# A nanobody against Salinicoccus pyridoxamine 5'-phosphate oxidase

The starting design is a nanobody that lies along a strand of its target, pyridoxamine 5'-phosphate oxidase from Salinicoccus, and leans against the enzyme's N-terminal helix. All structures and binding outcomes here are computed, and none comes from an assay.

Target sequence: METKKLMDEIDLILHTSKVGTMSTSSSPTVSEYMTYYIKDYALYTETEKNSPIISGIEHNPLVQITLGSDEQSDNHLEIMGETEVVTDREIIDWLAQEKGPLTVAADMVMLKIMALKVKLVGE

Starting nanobody: QLQLVESGGGLVQAGGSLRLSCTASGSADEMGWFRQGPGKEREFVAVIDVADGRTYYVDSVKGRFTISRDNAKNTLYLQMNSLKSEDTAVYYCAAIEGGDYFIVYWGKGTRVTVSS

This is the structural model for those sequences.
Amino acid sequence: METKKLMDEIDLILHTSKVGTMSTSSSPTVSEYMTYYIKDYALYTETEKNSPIISGIEHNPLVQITLGSDEQSDNHLEIMGETEVVTDREIIDWLAQEKGPLTVAADMVMLKIMALKVKLVGE
Amino acid sequence: QLQLVESGGGLVQAGGSLRLSCTASGSADEMGWFRQGPGKEREFVAVIDVADGRTYYVDSVKGRFTISRDNAKNTLYLQMNSLKSEDTAVYYCAAIEGGDYFIVYWGKGTRVTVSS
Repeated sequence: METKKLMDEIDLILHTSKVGTMSTSSSPTVSEYMTYYIKDYALYTETEKNSPIISGIEHNPLVQITLGSDEQSDNHLEIMGETEVVTDREIIDWLAQEKGPLTVAADMVMLKIMALKVKLVGE
Repeated sequence: QLQLVESGGGLVQAGGSLRLSCTASGSADEMGWFRQGPGKEREFVAVIDVADGRTYYVDSVKGRFTISRDNAKNTLYLQMNSLKSEDTAVYYCAAIEGGDYFIVYWGKGTRVTVSS
């Protein structure tokens, strides 16, 4: 089924691409390059608590993410997602393991992004 | 901005039935259900073609699950009968468009737990 092939390509990009742009839906729009970690079809990232991203998502939790393919593919994802601050200890511990000796310092905030719309864009 | 809201999940004993609903804010080319069980990758469950009503199911649910759609209400259903413990998962509604780009809209999911 052609749909399955396209869904598999989305999953591949999600699991192989680590860095992408997050843009807030606030006014003004704020954008930041971030590293993403994938678990259970959610994207996780971190940023400083004073980042304009945090102020933007407090007003509107919707974000736009562009997540690139590796250099061997010309496809990428455009994702609209809903953000929330991570408070679940198991998720925090998992992220710490993925990042290496990351501490959840008082000046860092971890974010979960639930994908609501995923667009596969090709060249 | 197609929005999808699932409902109808819950705890049910093996052999029981549940009906999941997904209300959509608009139409798509296909609509379907996917699920993610504990420690598993997300898997396809069922899809319906919106225009002609053709359906497809993963083999493990054939004869037990029925996908249907109420066109007037833009509501997708999954009737789940003869539930088994391996059906335990978060069930996601999806709406799929294949025009110039392949676009998938996802709901936030509804949890189904089948107890032995």

Numbering runs sequentially along each chain and follows no antibody scheme. The nanobody's F102, V104 and W106 form backbone hydrogen bonds with the target's L120, V118 and L116. Their side chains face the target helix, where all three meet M7 and F102 also reaches T3, L6 and I10. The alternating nanobody residues, Y101, I103 and Y105, rest on the target strand's K117, K119 and V121. Farther out, the nanobody's I96 touches target T3, and its K108 forms a salt bridge with target E82.

Every substitution is in the nanobody. Each variant is built on and compared with the working design, meaning the best one so far.

1. Does the F102L variant outperform the starting design at binding? Prediction: No, it falls far short. Phenylalanine spreads across the target's T3, L6, M7 and I10, and leucine replaces its flat ring with a smaller, branched group. The variant cannot be placed reliably on the target, so there are no new contacts to explain the drop. F102 stays.

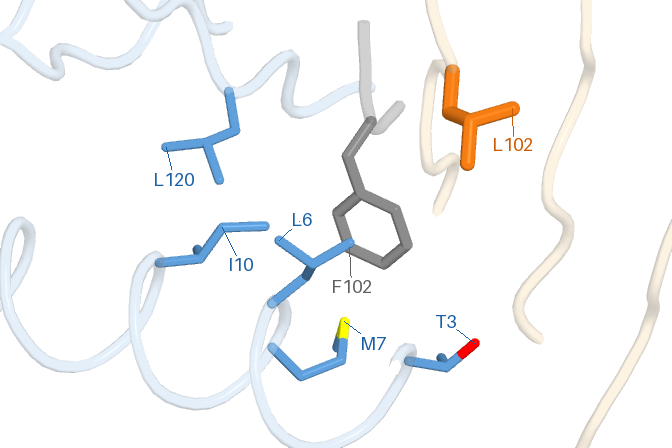
F102L, overlaid on the earlier design's pose near target T3, L6, M7, I10 and L120, with the old side chain gray, the new one orange and target residues blue. Each close-up shows one of several predicted models, with close polar atoms joined by dashes; the text follows the consensus of the predictions, so the two can differ.

2. Is F102P a help, a hindrance or neither for binding? Prediction: A large help. Proline keeps the backbone hydrogen bond to target L120 but touches only L6 on the helix. Meanwhile, the nanobody's I96 reaches target M7 and its V104 reaches L6, while its Q36 leaves target Y41. Proline's compact ring may steady the backbone and let its neighbors settle closer. This becomes the working design.

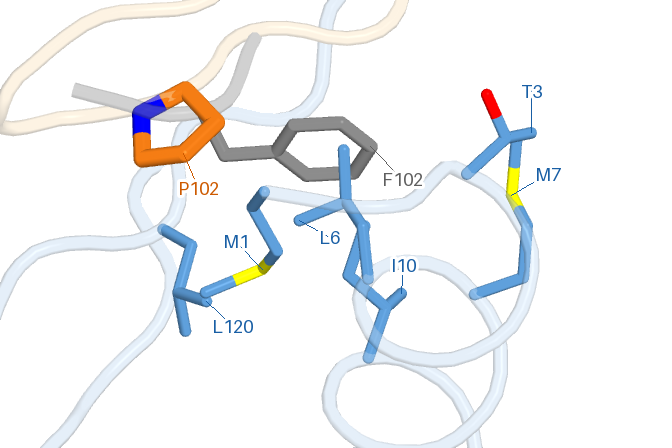
F102P beside target T3, L6, M7, I10 and L120.

3. Is there reason to worry about binding with Y101L? Prediction: Yes, binding worsens. Tyrosine lies against the target's K119, V121 and G122, whereas leucine no longer reaches G122. A shorter, purely hydrophobic side chain seems less suited to the end of this strand, so Y101 stays.

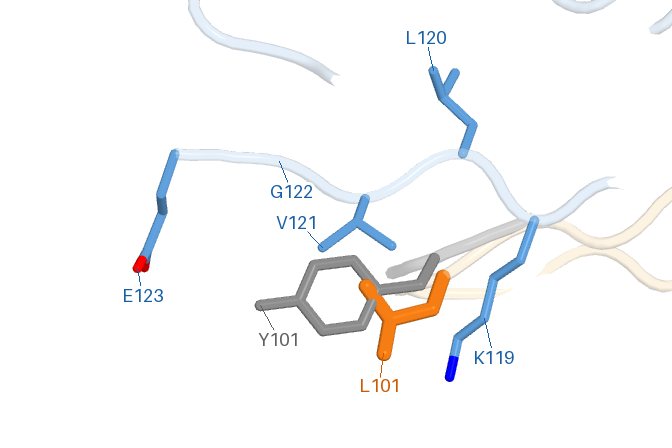
Y101L beside target K119, V121 and G122.

4. Does the variant with I96F and Y101D bind better than the working design? Prediction: Yes, it does. F96 touches target T3 and M7, as isoleucine does. D101 keeps contact with target K119 and V121 and adds a hydrogen bond to the backbone of G122, and its negative charge may also suit the nearby lysine. The nanobody's P102 and V104 now nestle against target L120 and V118, with V104 leaving L6. This comparison alone cannot divide the credit, and both substitutions are carried forward.

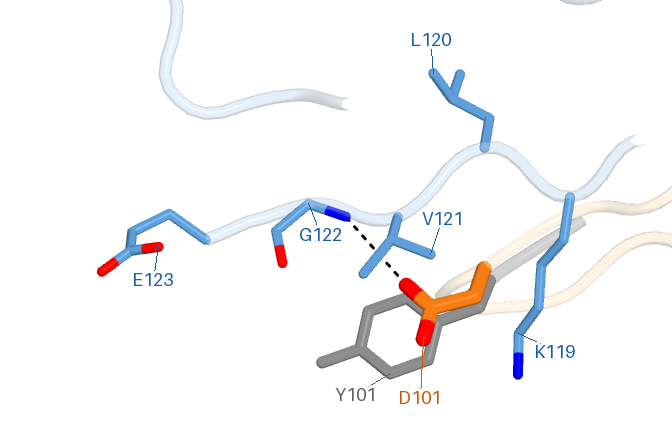
Y101D beside target K119, V121 and G122.

5. What is the verdict on F96I for binding: help, hindrance or neither? Prediction: Neither, really. The restored isoleucine only grazes target L6, where phenylalanine meets T3 and M7. Since undoing this half of the previous pair costs nothing evident, Y101D probably accounts for that gain. The working design keeps F96.

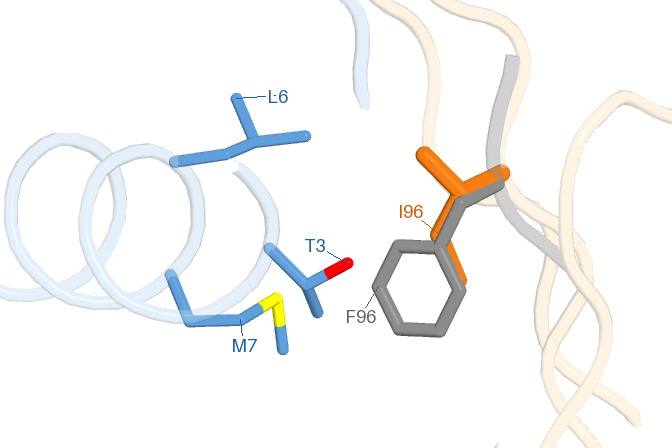
F96I beside target T3, L6 and M7.

6. Should pairing F96Y with D101S raise concern about binding? Prediction: No, it seems to leave binding alone. Y96 lies against target E2, T3 and L6, and the nanobody's E30 gains hydrogen bonds to the backbone of target M1 and E2. S101 touches target K119 but loses V121 and the bond to G122. Gains and losses may cancel, or both substitutions may simply be tolerated. Neither is kept.

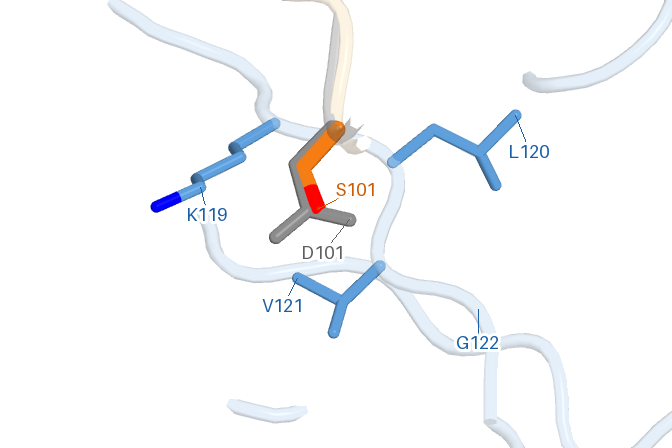
D101S beside target K119, V121 and G122.

7. Does D101N beat the working design at binding? Prediction: No, they perform alike. Asparagine reproduces aspartate's contacts with target K119 and V121, along with its hydrogen bond to the G122 backbone. It has nearly the same shape but is neutral, which suggests that a negative charge is not essential here. D101 stays.

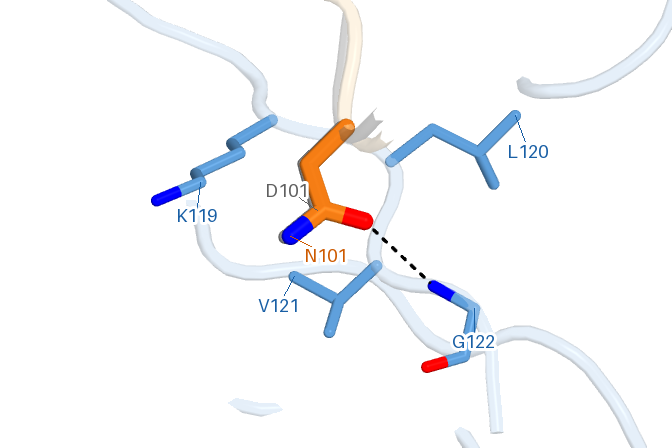
D101N beside target K119, V121 and G122.

8. Does D101I help binding, hinder it or do neither? Prediction: It hinders binding. Isoleucine still touches target K119 but loses V121, and its side chain cannot hydrogen bond to G122. Together with the leucine result, this suggests that position 101 prefers a polar group to plain hydrocarbon. The substitution is dropped.

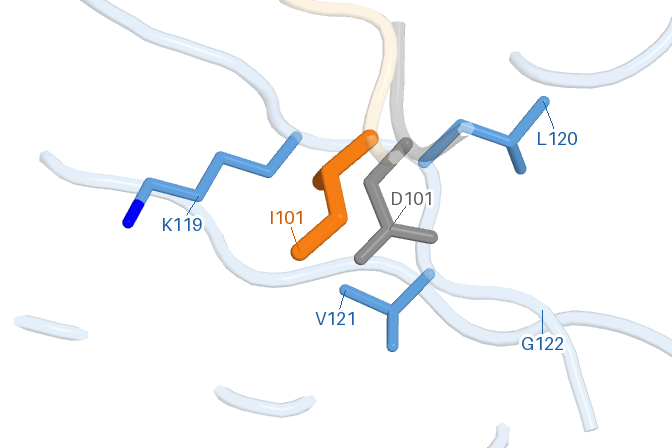
D101I beside target K119, V121 and G122.

9. Is P102N anything to worry about for binding? Prediction: No, binding looks about the same. Asparagine keeps the contact with target L6 and the backbone bond to L120, though it no longer nestles against L120. The nanobody's D101 also loses its hold on target V121 and G122, so those contacts appear dispensable in this setting. Proline's advantage over phenylalanine may therefore owe as much to small size as to rigidity. P102 stays.

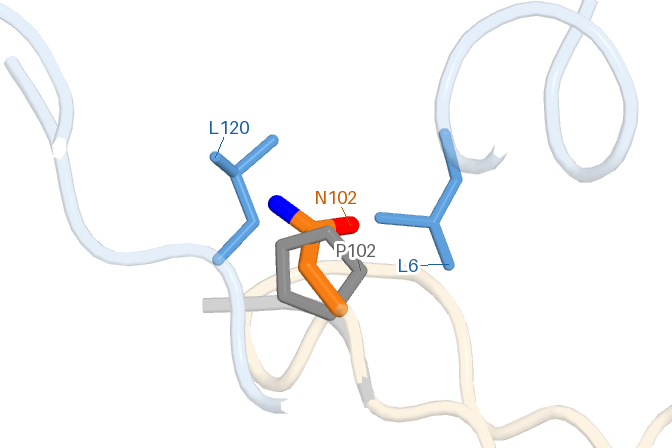
P102N beside target L6 and L120.

10. Does the Y105K variant outperform the working design at binding? Prediction: No, it underperforms. Both side chains lie against target K117, but tyrosine offers that lysine an aromatic face, while another lysine brings a like charge, a plausible reason for the loss. Elsewhere, the nanobody's E30 gains contacts at the target's N-terminus, but its Q1, Q36 and F96 part from target M80, D40 and M7, respectively. Y105 stays.

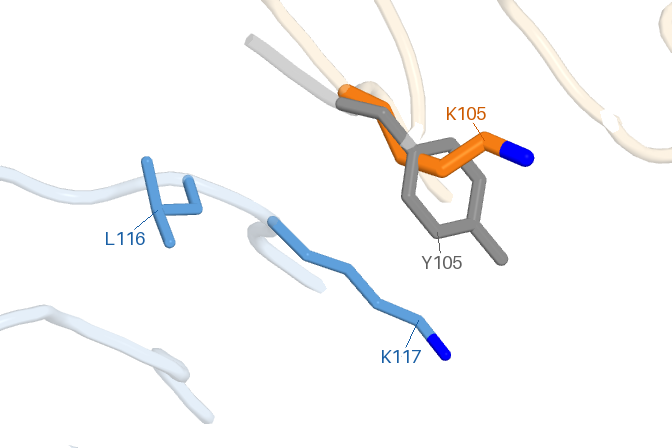
Y105K beside target L116 and K117.

11. Is G98F a help, a hindrance or neither for binding? Prediction: A help. Glycine makes no lasting contact with the target, whereas phenylalanine reaches E2 and T3 at the start of the helix. The nanobody's Q36 also gains a hydrogen bond to the backbone of target D40. The ring probably helps by covering surface that glycine leaves open, and F98 joins the working design.

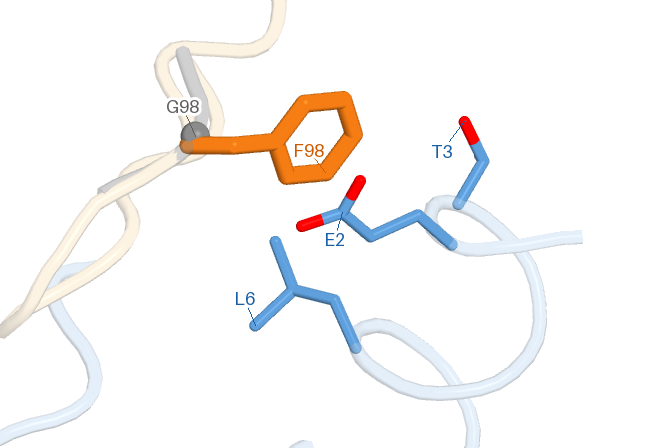
G98F beside target E2, T3 and L6.

12. Is there cause for concern about binding when F98M comes with D101R? Prediction: Yes, binding weakens. M98 touches target E2 and L6 in place of E2 and T3. R101 loses target V121 and the bond to G122, and it puts a positive charge close to K119. Repulsion is a reasonable suspect, but its effect cannot be separated from losing the ring at 98. Neither substitution is kept.

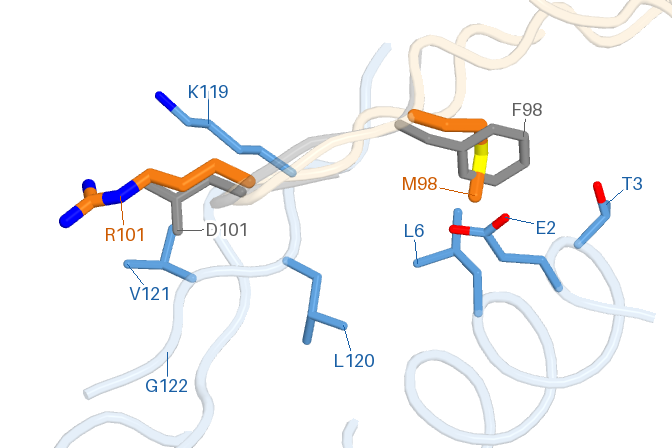
F98M and D101R with target E2, T3, L6, K119, V121 and G122.

13. Does Y56F bind better than the working design? Prediction: No, the two are about level. Either ring touches target M1, so tyrosine's hydroxyl appears to add little at this edge of the interface. Y56 stays.

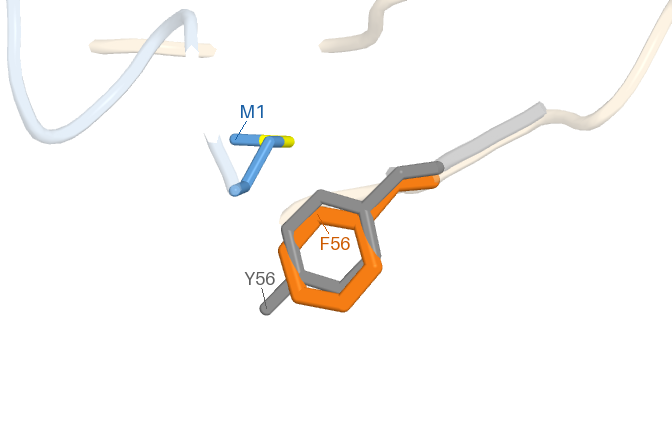
Y56F beside target M1.

14. What is the verdict on F96R for binding: help, hindrance or neither? Prediction: A large hindrance. In the working design, F96 lies against target T3, L6 and M7. Arginine gives up M7 and turns to E2, forming a salt bridge and a hydrogen bond to its backbone, while the nanobody's F98 loses both E2 and T3. The new polar bonds apparently cannot repay the cost of displacing F98 and bringing a charge to a largely hydrophobic patch. F96 stays.

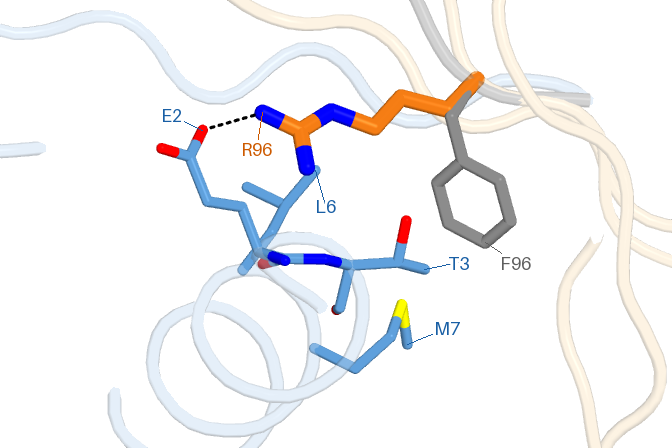
F96R beside target E2, T3, L6 and M7.

15. Should F96R together with F98H prompt any worry about binding? Prediction: Yes, binding is far worse. R96 touches target E2 and L6 but loses T3 and M7, and H98 finds no stable contact. The nanobody's D101 also slips from target K119 and V121, although its R42 gains a salt bridge with target D11. Arginine alone already brings a large loss, so histidine's share is unclear. Both are dropped.

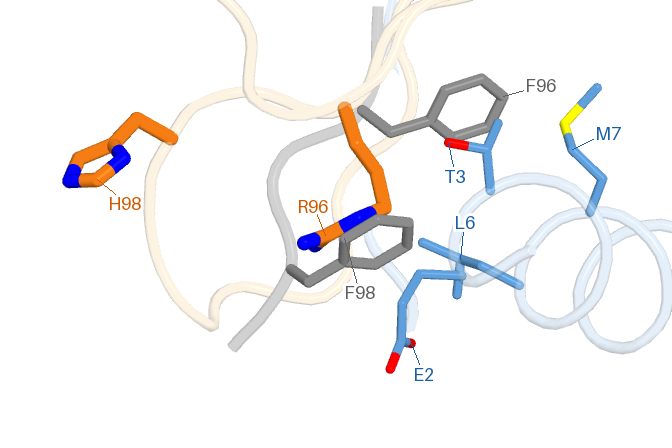
F96R and F98H beside target E2, T3, L6 and M7.

16. Does the variant with P102L and V104Y outperform the working design at binding? Prediction: No, it trails by a wide margin. L102 keeps proline's contacts, and Y104 keeps the backbone bond to target V118 while its ring meets M7 and I10. However, the nanobody's F98 loses target E2 and T3. Added bulk facing the helix may shift the fit, though neither substitution can be blamed alone. P102 and V104 stay.

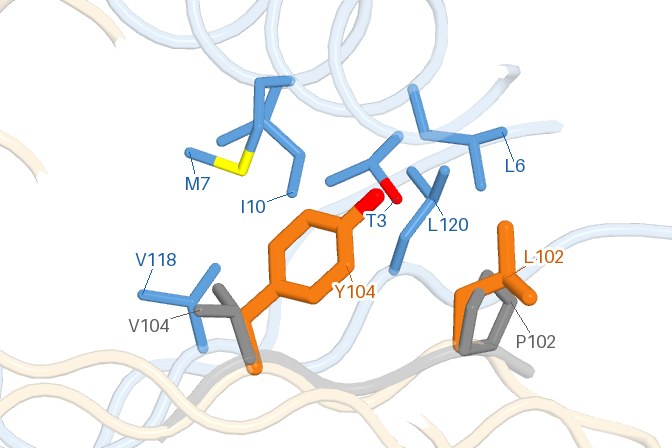
P102L and V104Y with target L6, M7, I10, V118 and L120.

17. Does F98Y help binding, hinder it or do neither? Prediction: Neither, really. Tyrosine keeps the contact with target E2, reaches L6 and engages T3 through hydrogen bonds to its backbone and side chain. Such bonds may do little more than replace those the same groups make with water. F98 stays.

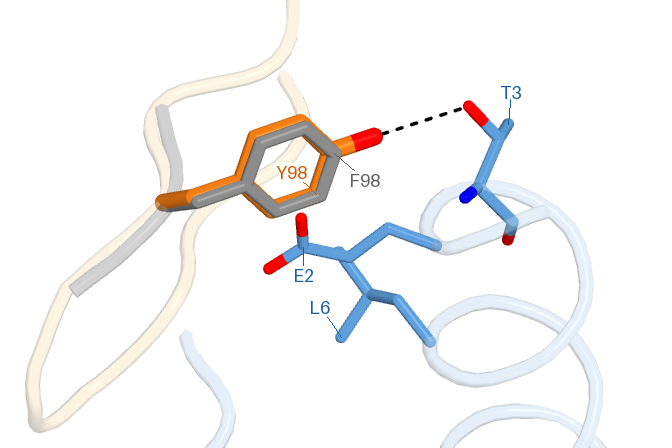
F98Y beside target E2, T3 and L6.

The best design overall is variant 11, which carries I96F, G98F, Y101D and F102P. It is predicted to bind far better than the starting design, and its interface is modelled with confidence.

Final nanobody: QLQLVESGGGLVQAGGSLRLSCTASGSADEMGWFRQGPGKEREFVAVIDVADGRTYYVDSVKGRFTISRDNAKNTLYLQMNSLKSEDTAVYYCAAFEFGDDPIVYWGKGTRVTVSS

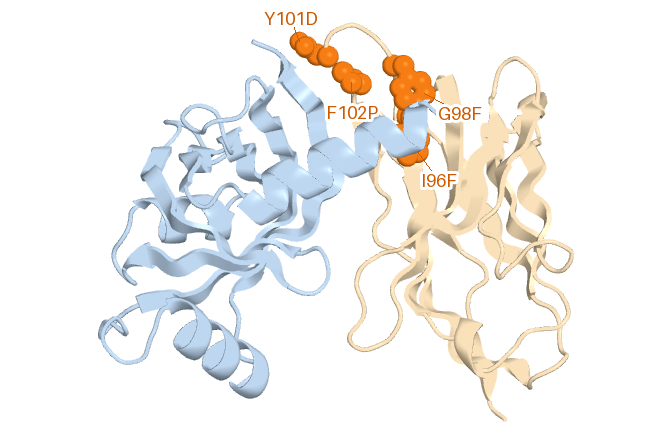
The final complex, with the target pale blue, the nanobody pale orange and the side chains that differ from the start shown as orange spheres.

For this target, the predictions favor a binder that pairs its backbone with L116, V118 and L120 while covering the helix from E2 to M7. On the helix side of the binder's pairing strand, that means a compact residue at 102, proline or asparagine, alongside the retained V104 and W106. On the other side, position 101 does well with a short polar side chain, aspartate or asparagine, near target K119 and G122, and tyrosine at 105 suits target K117. Over the helix, the predictions favor phenylalanine or tyrosine at binder position 98 and an uncharged, largely hydrophobic residue at 96.

They disfavor leucine or isoleucine at 101, leucine or phenylalanine at 102, and possibly a large ring at 104, which appears only in a pair. Positive charge also fares poorly at 96 and 105, and perhaps at 101. Even a new salt bridge is predicted to be a poor trade when it comes with the loss of the aromatic contacts on the target helix.